Designing a minibinder against a secreted protein

The site posed a problem of mixed chemistry. Aromatic and other greasy side chains, which favor being covered, lay among loops rich in acids, which are costly to take out of water without a polar partner. A binder had to accommodate both.

The target, known here only as a secreted protein and possibly one domain of it, was: MTSAAERPLLFLDVDGPLIPFGTSPDHPQAAATGAPTPADQGNPLLERLDPGIGPRLLALGCDLVWATTWMEKANEVVAPRIGLPNLPVADWPDTAADAGPDPRGLHWKTRRLVEWAAGRPFIWVDDEISSMDRLWVAAQHPGPSLLHRVEPARGLTDADLSAITDWLDLVTPR

The starting design, an 80-residue minibinder, was: MEKLLKKWELLIEGLDTIAEVYEDDEKYIINLTYSKDSFIEKIKFEFKKDERVTPFLAFILALKYADYLGTEIGEKLRNQ

Predicted structure:
Amino acid sequence: MTSAAERPLLFLDVDGPLIPFGTSPDHPQAAATGAPTPADQGNPLLERLDPGIGPRLLALGCDLVWATTWMEKANEVVAPRIGLPNLPVADWPDTAADAGPDPRGLHWKTRRLVEWAAGRPFIWVDDEISSMDRLWVAAQHPGPSLLHRVEPARGLTDADLSAITDWLDLVTPR
Amino acid sequence: MEKLLKKWELLIEGLDTIAEVYEDDEKYIINLTYSKDSFIEKIKFEFKKDERVTPFLAFILALKYADYLGTEIGEKLRNQ
Repeated sequence: MTSAAERPLLFLDVDGPLIPFGTSPDHPQAAATGAPTPADQGNPLLERLDPGIGPRLLALGCDLVWATTWMEKANEVVAPRIGLPNLPVADWPDTAADAGPDPRGLHWKTRRLVEWAAGRPFIWVDDEISSMDRLWVAAQHPGPSLLHRVEPARGLTDADLSAITDWLDLVTPR
Repeated sequence: MEKLLKKWELLIEGLDTIAEVYEDDEKYIINLTYSKDSFIEKIKFEFKKDERVTPFLAFILALKYADYLGTEIGEKLRNQ
């Protein structure tokens, strides 16, 4: 009997994809540029979050994983604001920072995400993905992968979600 | 009692930019200061520590925020 295939992983960044950094009419201007905020908010960028994006991410049918500098704070403060449950959190060993710059310009997350995926199909959603990352992952990861760059000024859009869905339809045939 | 961990002096979109990361027993603190001529803007973020958040991650976050917010501020100033 064939076992059920594992669902693809989706490694999700926060800053860029979920918290956009731009002056687009679709996103309010950053409160951090001088707008009054309640003293107990702590981080004015959290107001940029789209509260409806979480259910749309869940509907993709992937195993979602935080791949962010926020670490467990993504579960504490981001997930509840966008309608996500607690997710697993990719960890970053301190020694990655001490290794110095990658001579090929590889993103500091890239090697760890391939290790975390452990051969599973995966999607990586981030605003800081380069062609070098795509080439390296293609060489090192034995399964399918989609390194999906999001424009940080807009964050995740309907077009991004459609592209991810189209890829998922290709790699998970009936 | 806050301890300075790292400071950068940058130029972002024509803005003189100081990015600083401090820590105390419970949190990392990111201070960003942008200035040009008589303009000045200061932005502060606080991030509670947990056992997996390291100074490296705080530094990456500080530099990313410095760049992206500085770009927003520069665009707003040019459009005035």

Nothing here was measured: every structure and every outcome came from computational prediction.

In the starting model, the binder met the target with its fourth strand, a loop and a helix. On the strand, Phe45 and Phe47 lay against the target's Leu45 and Trp70, respectively. On the helix, Lys64 formed salt bridges with the target's Asp13, Asp127 and Glu128. A script chose the swaps, all in the binder, and each trial was compared with the working design, the best one up to that point.

Trial 1. Glu75→Tyr left the modelled interface essentially unchanged. On the helix, the glutamate had hydrogen-bonded to the target's Thr23, and the tyrosine rested against that residue instead. The bond seemed dispensable, but the ring brought no advantage, and the starting design stayed.

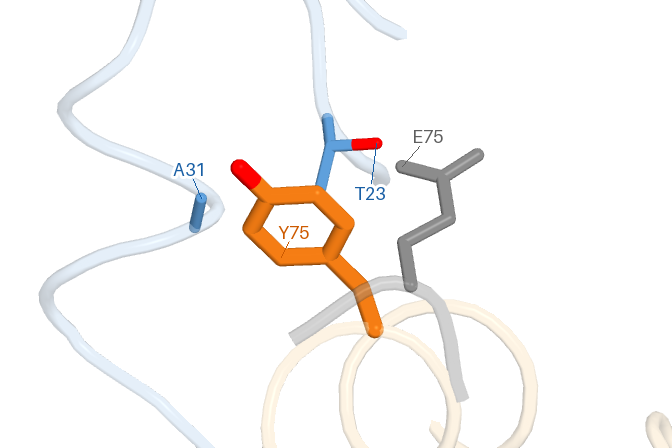
Glu75→Tyr near the target's Thr23 and Ala31, with the old side chain gray, the new one orange and target residues blue. The close-ups each come from a single predicted structure, whose polar contacts are dashed; a bond that most other predictions lack is treated as absent in the text.

Trial 2. Lys48→Asn with Ile60→Met brought a large predicted loss, and the binder could no longer be placed reliably. Lys48, on the strand, had only grazed the target's Lys73, whereas Ile60, on the helix, had sat against the target's Thr69 and Trp108. Replacing that compact, branched side chain with a flexible one was the likelier cause, though neither swap was tried alone.

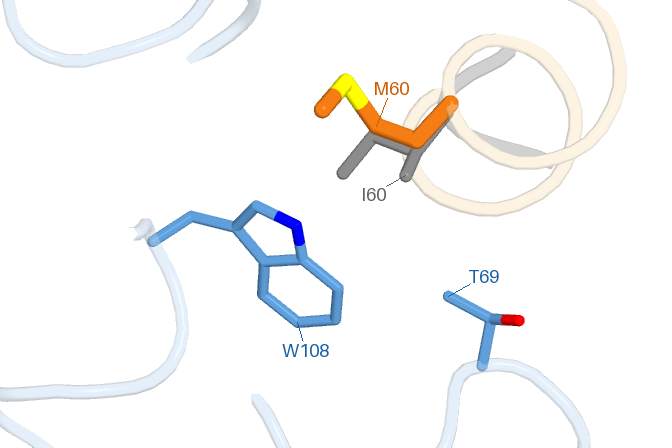
Ile60→Met beside the target's Thr69 and Trp108.

Trial 3. With Phe56→Met and Glu72→His, the modelled interface deteriorated sharply, leaving no trustworthy pose. Both sat on the helix. Phe56 had touched the target's Ala97 and Trp108. Glu72 had lain against the target's Phe21, hydrogen-bonded to the backbone of Gly22 and formed a salt bridge with Arg48. Histidine could not supply that negative charge, but either swap might have contributed.

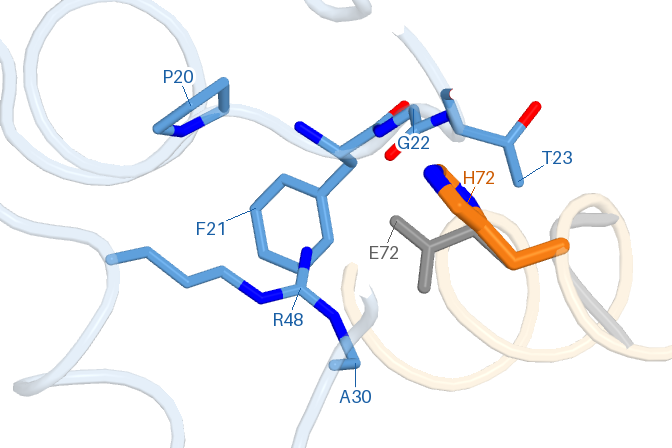
Glu72→His, laid onto the earlier design's pose, near the target's Phe21, Gly22 and Arg48.

Trial 4. Ile43→Tyr with Lys76→Arg produced a predicted gain. Position 43, on the strand, made no consistent target contact before or after, and on the helix the arginine gave up the lysine's contact with the target's Thr23. Elsewhere, the binder's Glu46 gained a backbone hydrogen bond to the target's Lys73 and Tyr68 settled against the target's Asp127, while Ile60 left the target's Thr69. The swapped residues' own contacts did not explain the gain. Both swaps entered the working design.

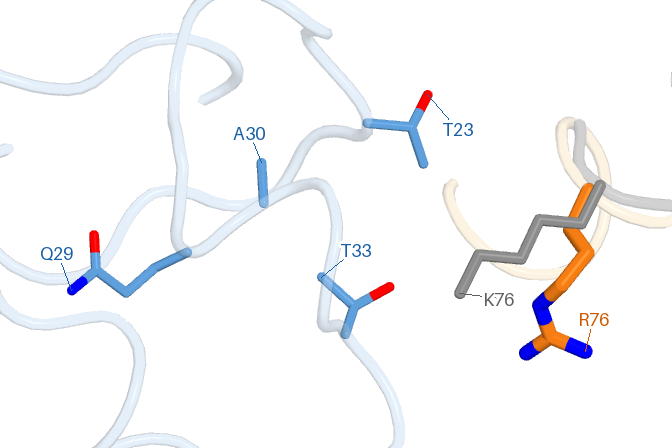
Lys76→Arg near the target's Thr23, Gln29, Ala30 and Thr33.

Trial 5. Phe45→Ala was expected to hurt badly, and no dependable pose emerged. From the strand, the ring had covered the target's Asn43, Pro44 and Leu45. A methyl group offers far less surface, so this lone swap suggested that the patch was an anchor.

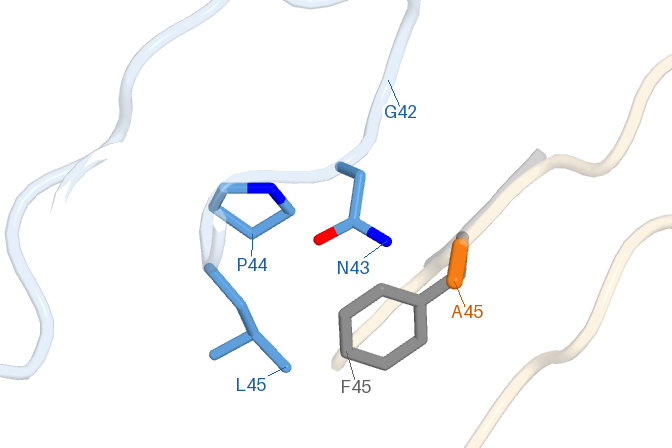
Phe45→Ala, laid onto the earlier design's pose, beside the target's Asn43, Pro44 and Leu45.

Trial 6. Phe56→Ile with Leu61→Met made no appreciable difference to the prediction. Position 56 traded the target's Ala97 and Trp108 for Ala96. Further along the helix, Leu61 had only brushed the target's Asp15 and Thr69, while the longer methionine nestled against Thr69 and Trp70. The effects may have cancelled, or both may have been small. Neither swap was kept.

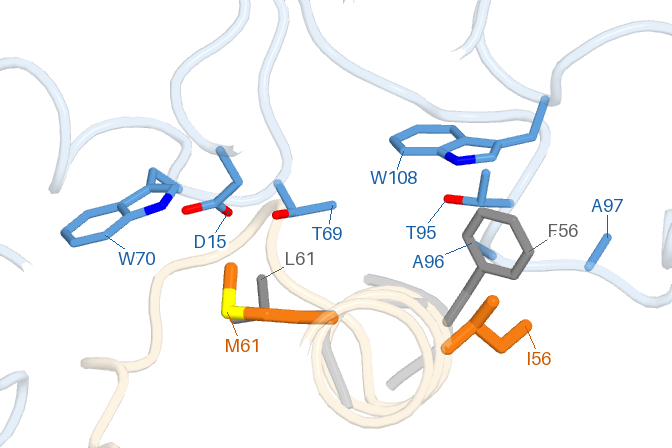
Phe56→Ile and Leu61→Met near the target's Thr69, Trp70, Ala96, Ala97 and Trp108.

Trial 7. Glu72→Lys made the modelled interaction much weaker, with no credible placement of the binder. The swap replaced the acid that had paired with the target's Arg48 by a positive charge, presumably turning attraction into repulsion. Even on a target rich in acids, the local charge appeared to matter most.

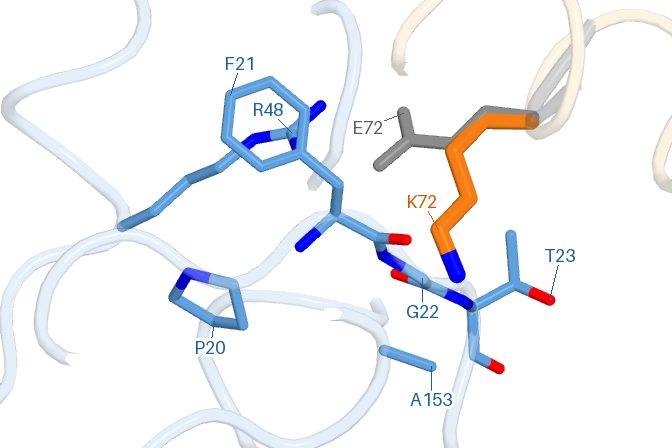
Glu72→Lys, laid onto the earlier design's pose, near the target's Phe21, Gly22 and Arg48.

Trial 8. Leu57→Tyr caused a large predicted loss. On the helix, the leucine had fitted among the target's Met71, Trp92 and Trp108, and the tyrosine kept only the tryptophans. The binder also lost the Glu46 backbone bond and the contact between Phe56 and the target's Trp108. The ring was probably too bulky or rigid for this spot.

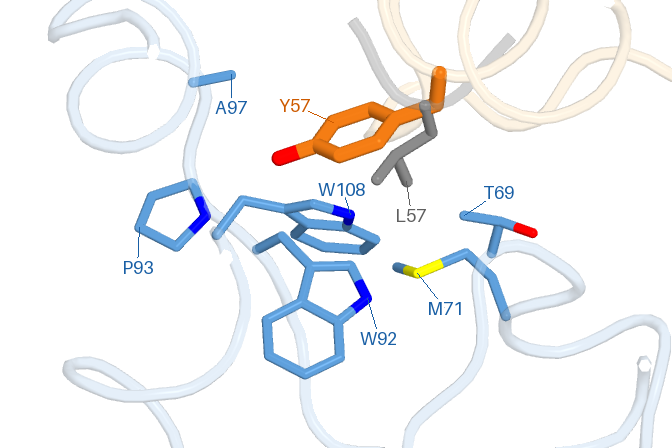
Leu57→Tyr among the target's Met71, Trp92 and Trp108.

Trial 9. After Leu57→Phe and Glu75→Ser, the modelled interface deteriorated severely. Position 75 lost only a faint touch on the target's Thr23. The phenylalanine reached the target's Ala97 but, like tyrosine, lost Met71, and the same two neighboring contacts disappeared, although Phe56 picked up the target's Gly100. The repeated pattern implicated the ring itself more than tyrosine's hydroxyl.

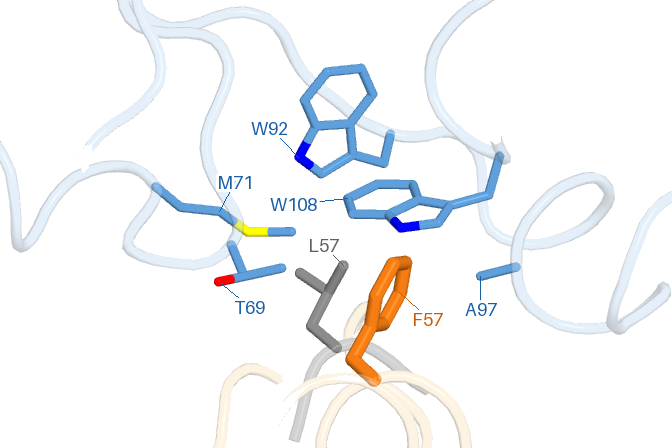
Leu57→Phe among the target's Met71, Trp92, Ala97 and Trp108.

Trial 10. Leu57→Phe with Ile60→Pro was expected to hurt greatly, and the binder's position became uncertain. Besides putting a ring where leucine had fitted, this replaced the isoleucine against the target's Trp108. Proline lacks the backbone NH that a helix uses for hydrogen bonding, so it may have added to the damage.

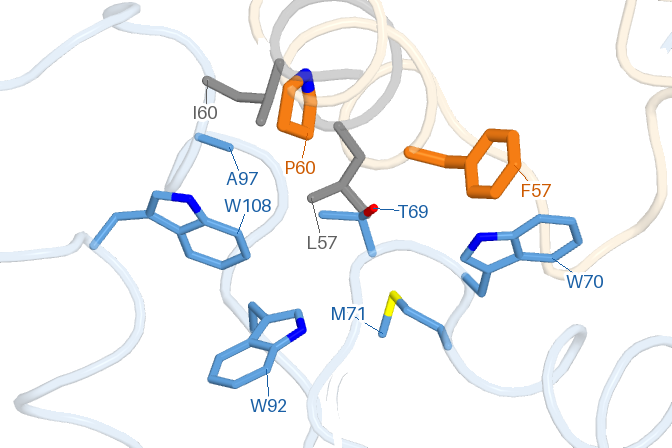
Leu57→Phe and Ile60→Pro near the target's Met71, Trp92 and Trp108.

Trial 11. Tyr68→Pro left the modelled interaction far weaker and the pose unresolved. The tyrosine had lain against the target's Phe21, Asp127 and Pro152 and hydrogen-bonded to Asp127. Proline removed that side chain and probably distorted the helix too, so the result did not reveal which feature mattered.

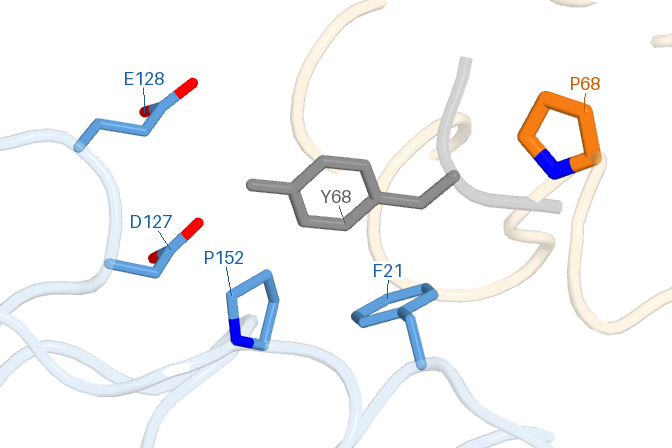
Tyr68→Pro, laid onto the earlier design's pose, near the target's Phe21, Asp127 and Pro152.

Trial 12. Phe45→Leu with Phe56→Glu gave a large predicted loss, and the binder shifted on the target. Leucine kept the target's Asn43 and Leu45 but missed Pro44. Glutamate kept the target's Ala97, lost Trp108 and came close to the like-charged Asp98. Thinner packing and repulsion were both plausible causes.

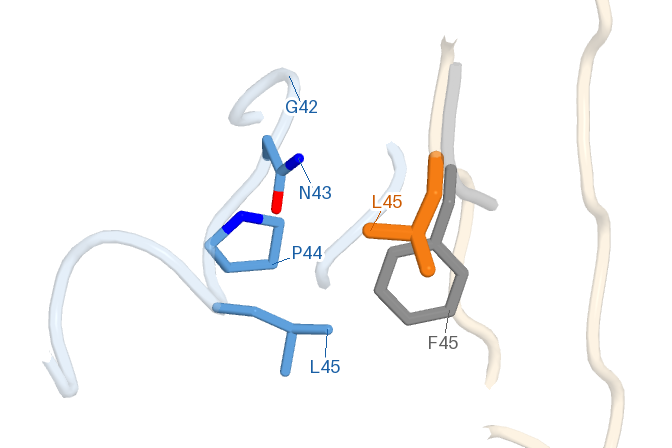
Phe45→Leu beside the target's Asn43, Pro44 and Leu45.

Trial 13. With Tyr68→Leu, the modelled interface improved. Leucine retained the target's Phe21 and Pro152 while giving up Asp127, hydrogen bond included. The binder's Glu41, Phe56 and Ile60 gained contacts with the target's Thr33, Ala96 and Thr69, respectively, though the Glu46 backbone bond was lost. Nonpolar packing from an intact helix apparently sufficed here, and the smaller side chain may have let the binder seat better. Leu68 joined the working design.

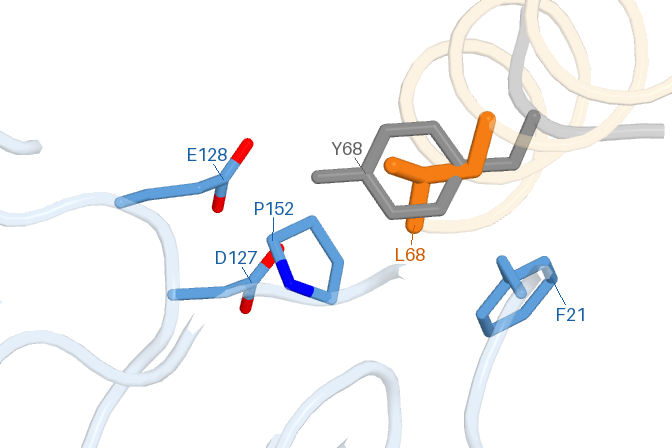
Tyr68→Leu near the target's Phe21, Asp127 and Pro152.

Trial 14. Tyr43→Ile with Leu68→Tyr, undoing two earlier swaps, made the modelled interaction weaker. Tyr43 had by now come to rest on the target's Ala32 and Thr33, where isoleucine made no lasting contact. Tyr68 regained its bond to the target's Asp127, but the binder's Glu41 and Phe56 lost the contacts they had just gained. This agreed with the preference for leucine, without isolating position 43. The working design stood.

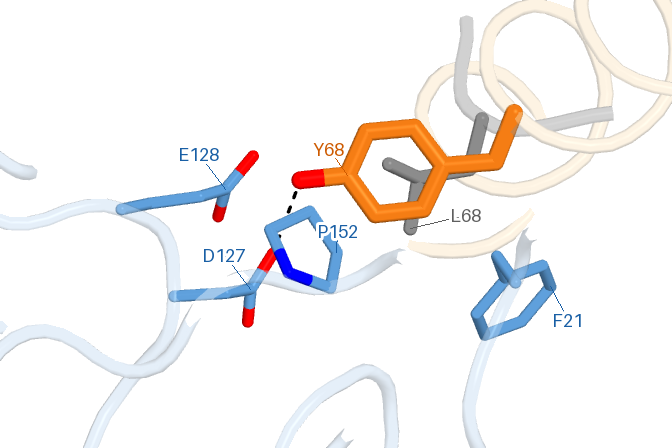
Leu68→Tyr near the target's Phe21, Asp127 and Pro152.

Trial 15. Phe56→Lys with Leu61→Met was expected to help. Lysine left the target's Ala96 and Trp108 to lie against Asp98, methionine again reached the target's Thr69 and Trp70, and the binder's Glu41 lost its target contact. A positive charge plausibly suited that acidic loop, though no salt bridge appeared. Met61 had brought no net gain alongside Ile56, but the rest of the binder had since changed, so neither swap could take sole credit. Both were carried forward.

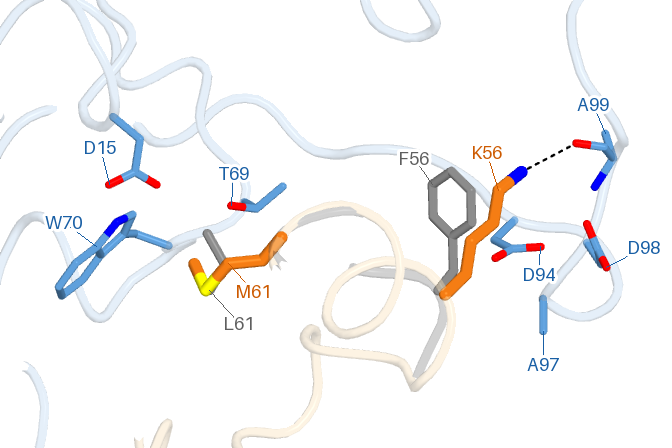
Phe56→Lys and Leu61→Met near the target's Thr69, Trp70 and Asp98.

Trial 16. Phe45→Gln led to a large predicted loss, with no convincing pose. Glutamine was longer than alanine, but its polar amide was presumably a poor substitute for a flat, greasy ring over the target's Asn43, Pro44 and Leu45. Phenylalanine stayed.

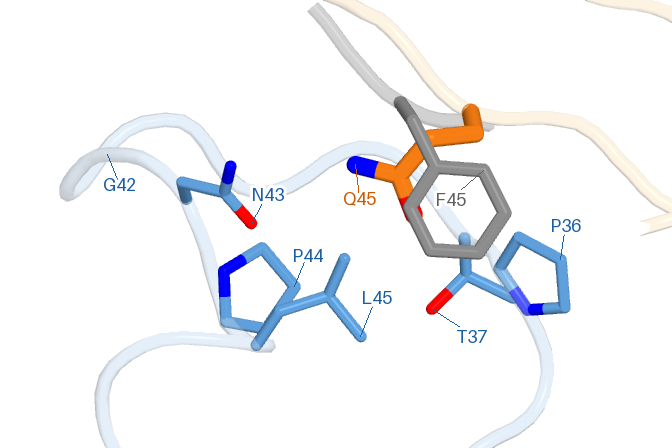
Phe45→Gln beside the target's Asn43, Pro44 and Leu45.

The best design overall came from trial 15 and carried Ile43→Tyr, Phe56→Lys, Leu61→Met, Tyr68→Leu and Lys76→Arg. Its interface was predicted with confidence and was much better than the starting model's.

Its sequence was: MEKLLKKWELLIEGLDTIAEVYEDDEKYIINLTYSKDSFIEKYKFEFKKDERVTPKLAFIMALKYADLLGTEIGERLRNQ

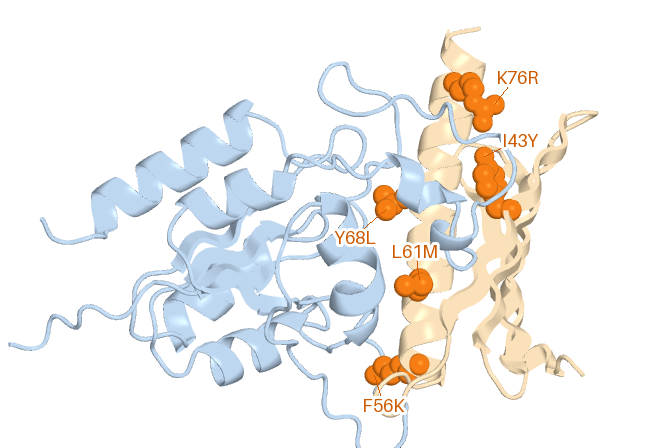
The whole final complex, with the target pale blue, the binder pale orange and side chains that differ from the start as orange spheres.

The predictions favored three nonpolar anchors on the binder: phenylalanine at 45 over the target's Pro44 and Leu45, leucine at 57 among the target's Met71, Trp92 and Trp108, and leucine at 68 against the target's Phe21 and Pro152. They also favored an acid at 72, facing the target's Arg48. Support for Tyr43, Lys56, Ile60, Met61 and Arg76 was less direct, coming only from paired swaps.

Other binder residues carried the modelled interface but were never varied. Lys64 paired with the target's three clustered acids, Tyr65 hydrogen-bonded to the target's Asp15 and Asn43, Phe47 covered the target's Trp70, and Asp50 formed a salt bridge with the target's Lys73.

The predictions argued against a small or polar residue at 45, an aromatic ring at 57, a positive charge at 72, proline within the binding helix and, more tentatively, an acid at 56. They favored greasy side chains sized to each patch, with each charge matched to its immediate neighbors on the target.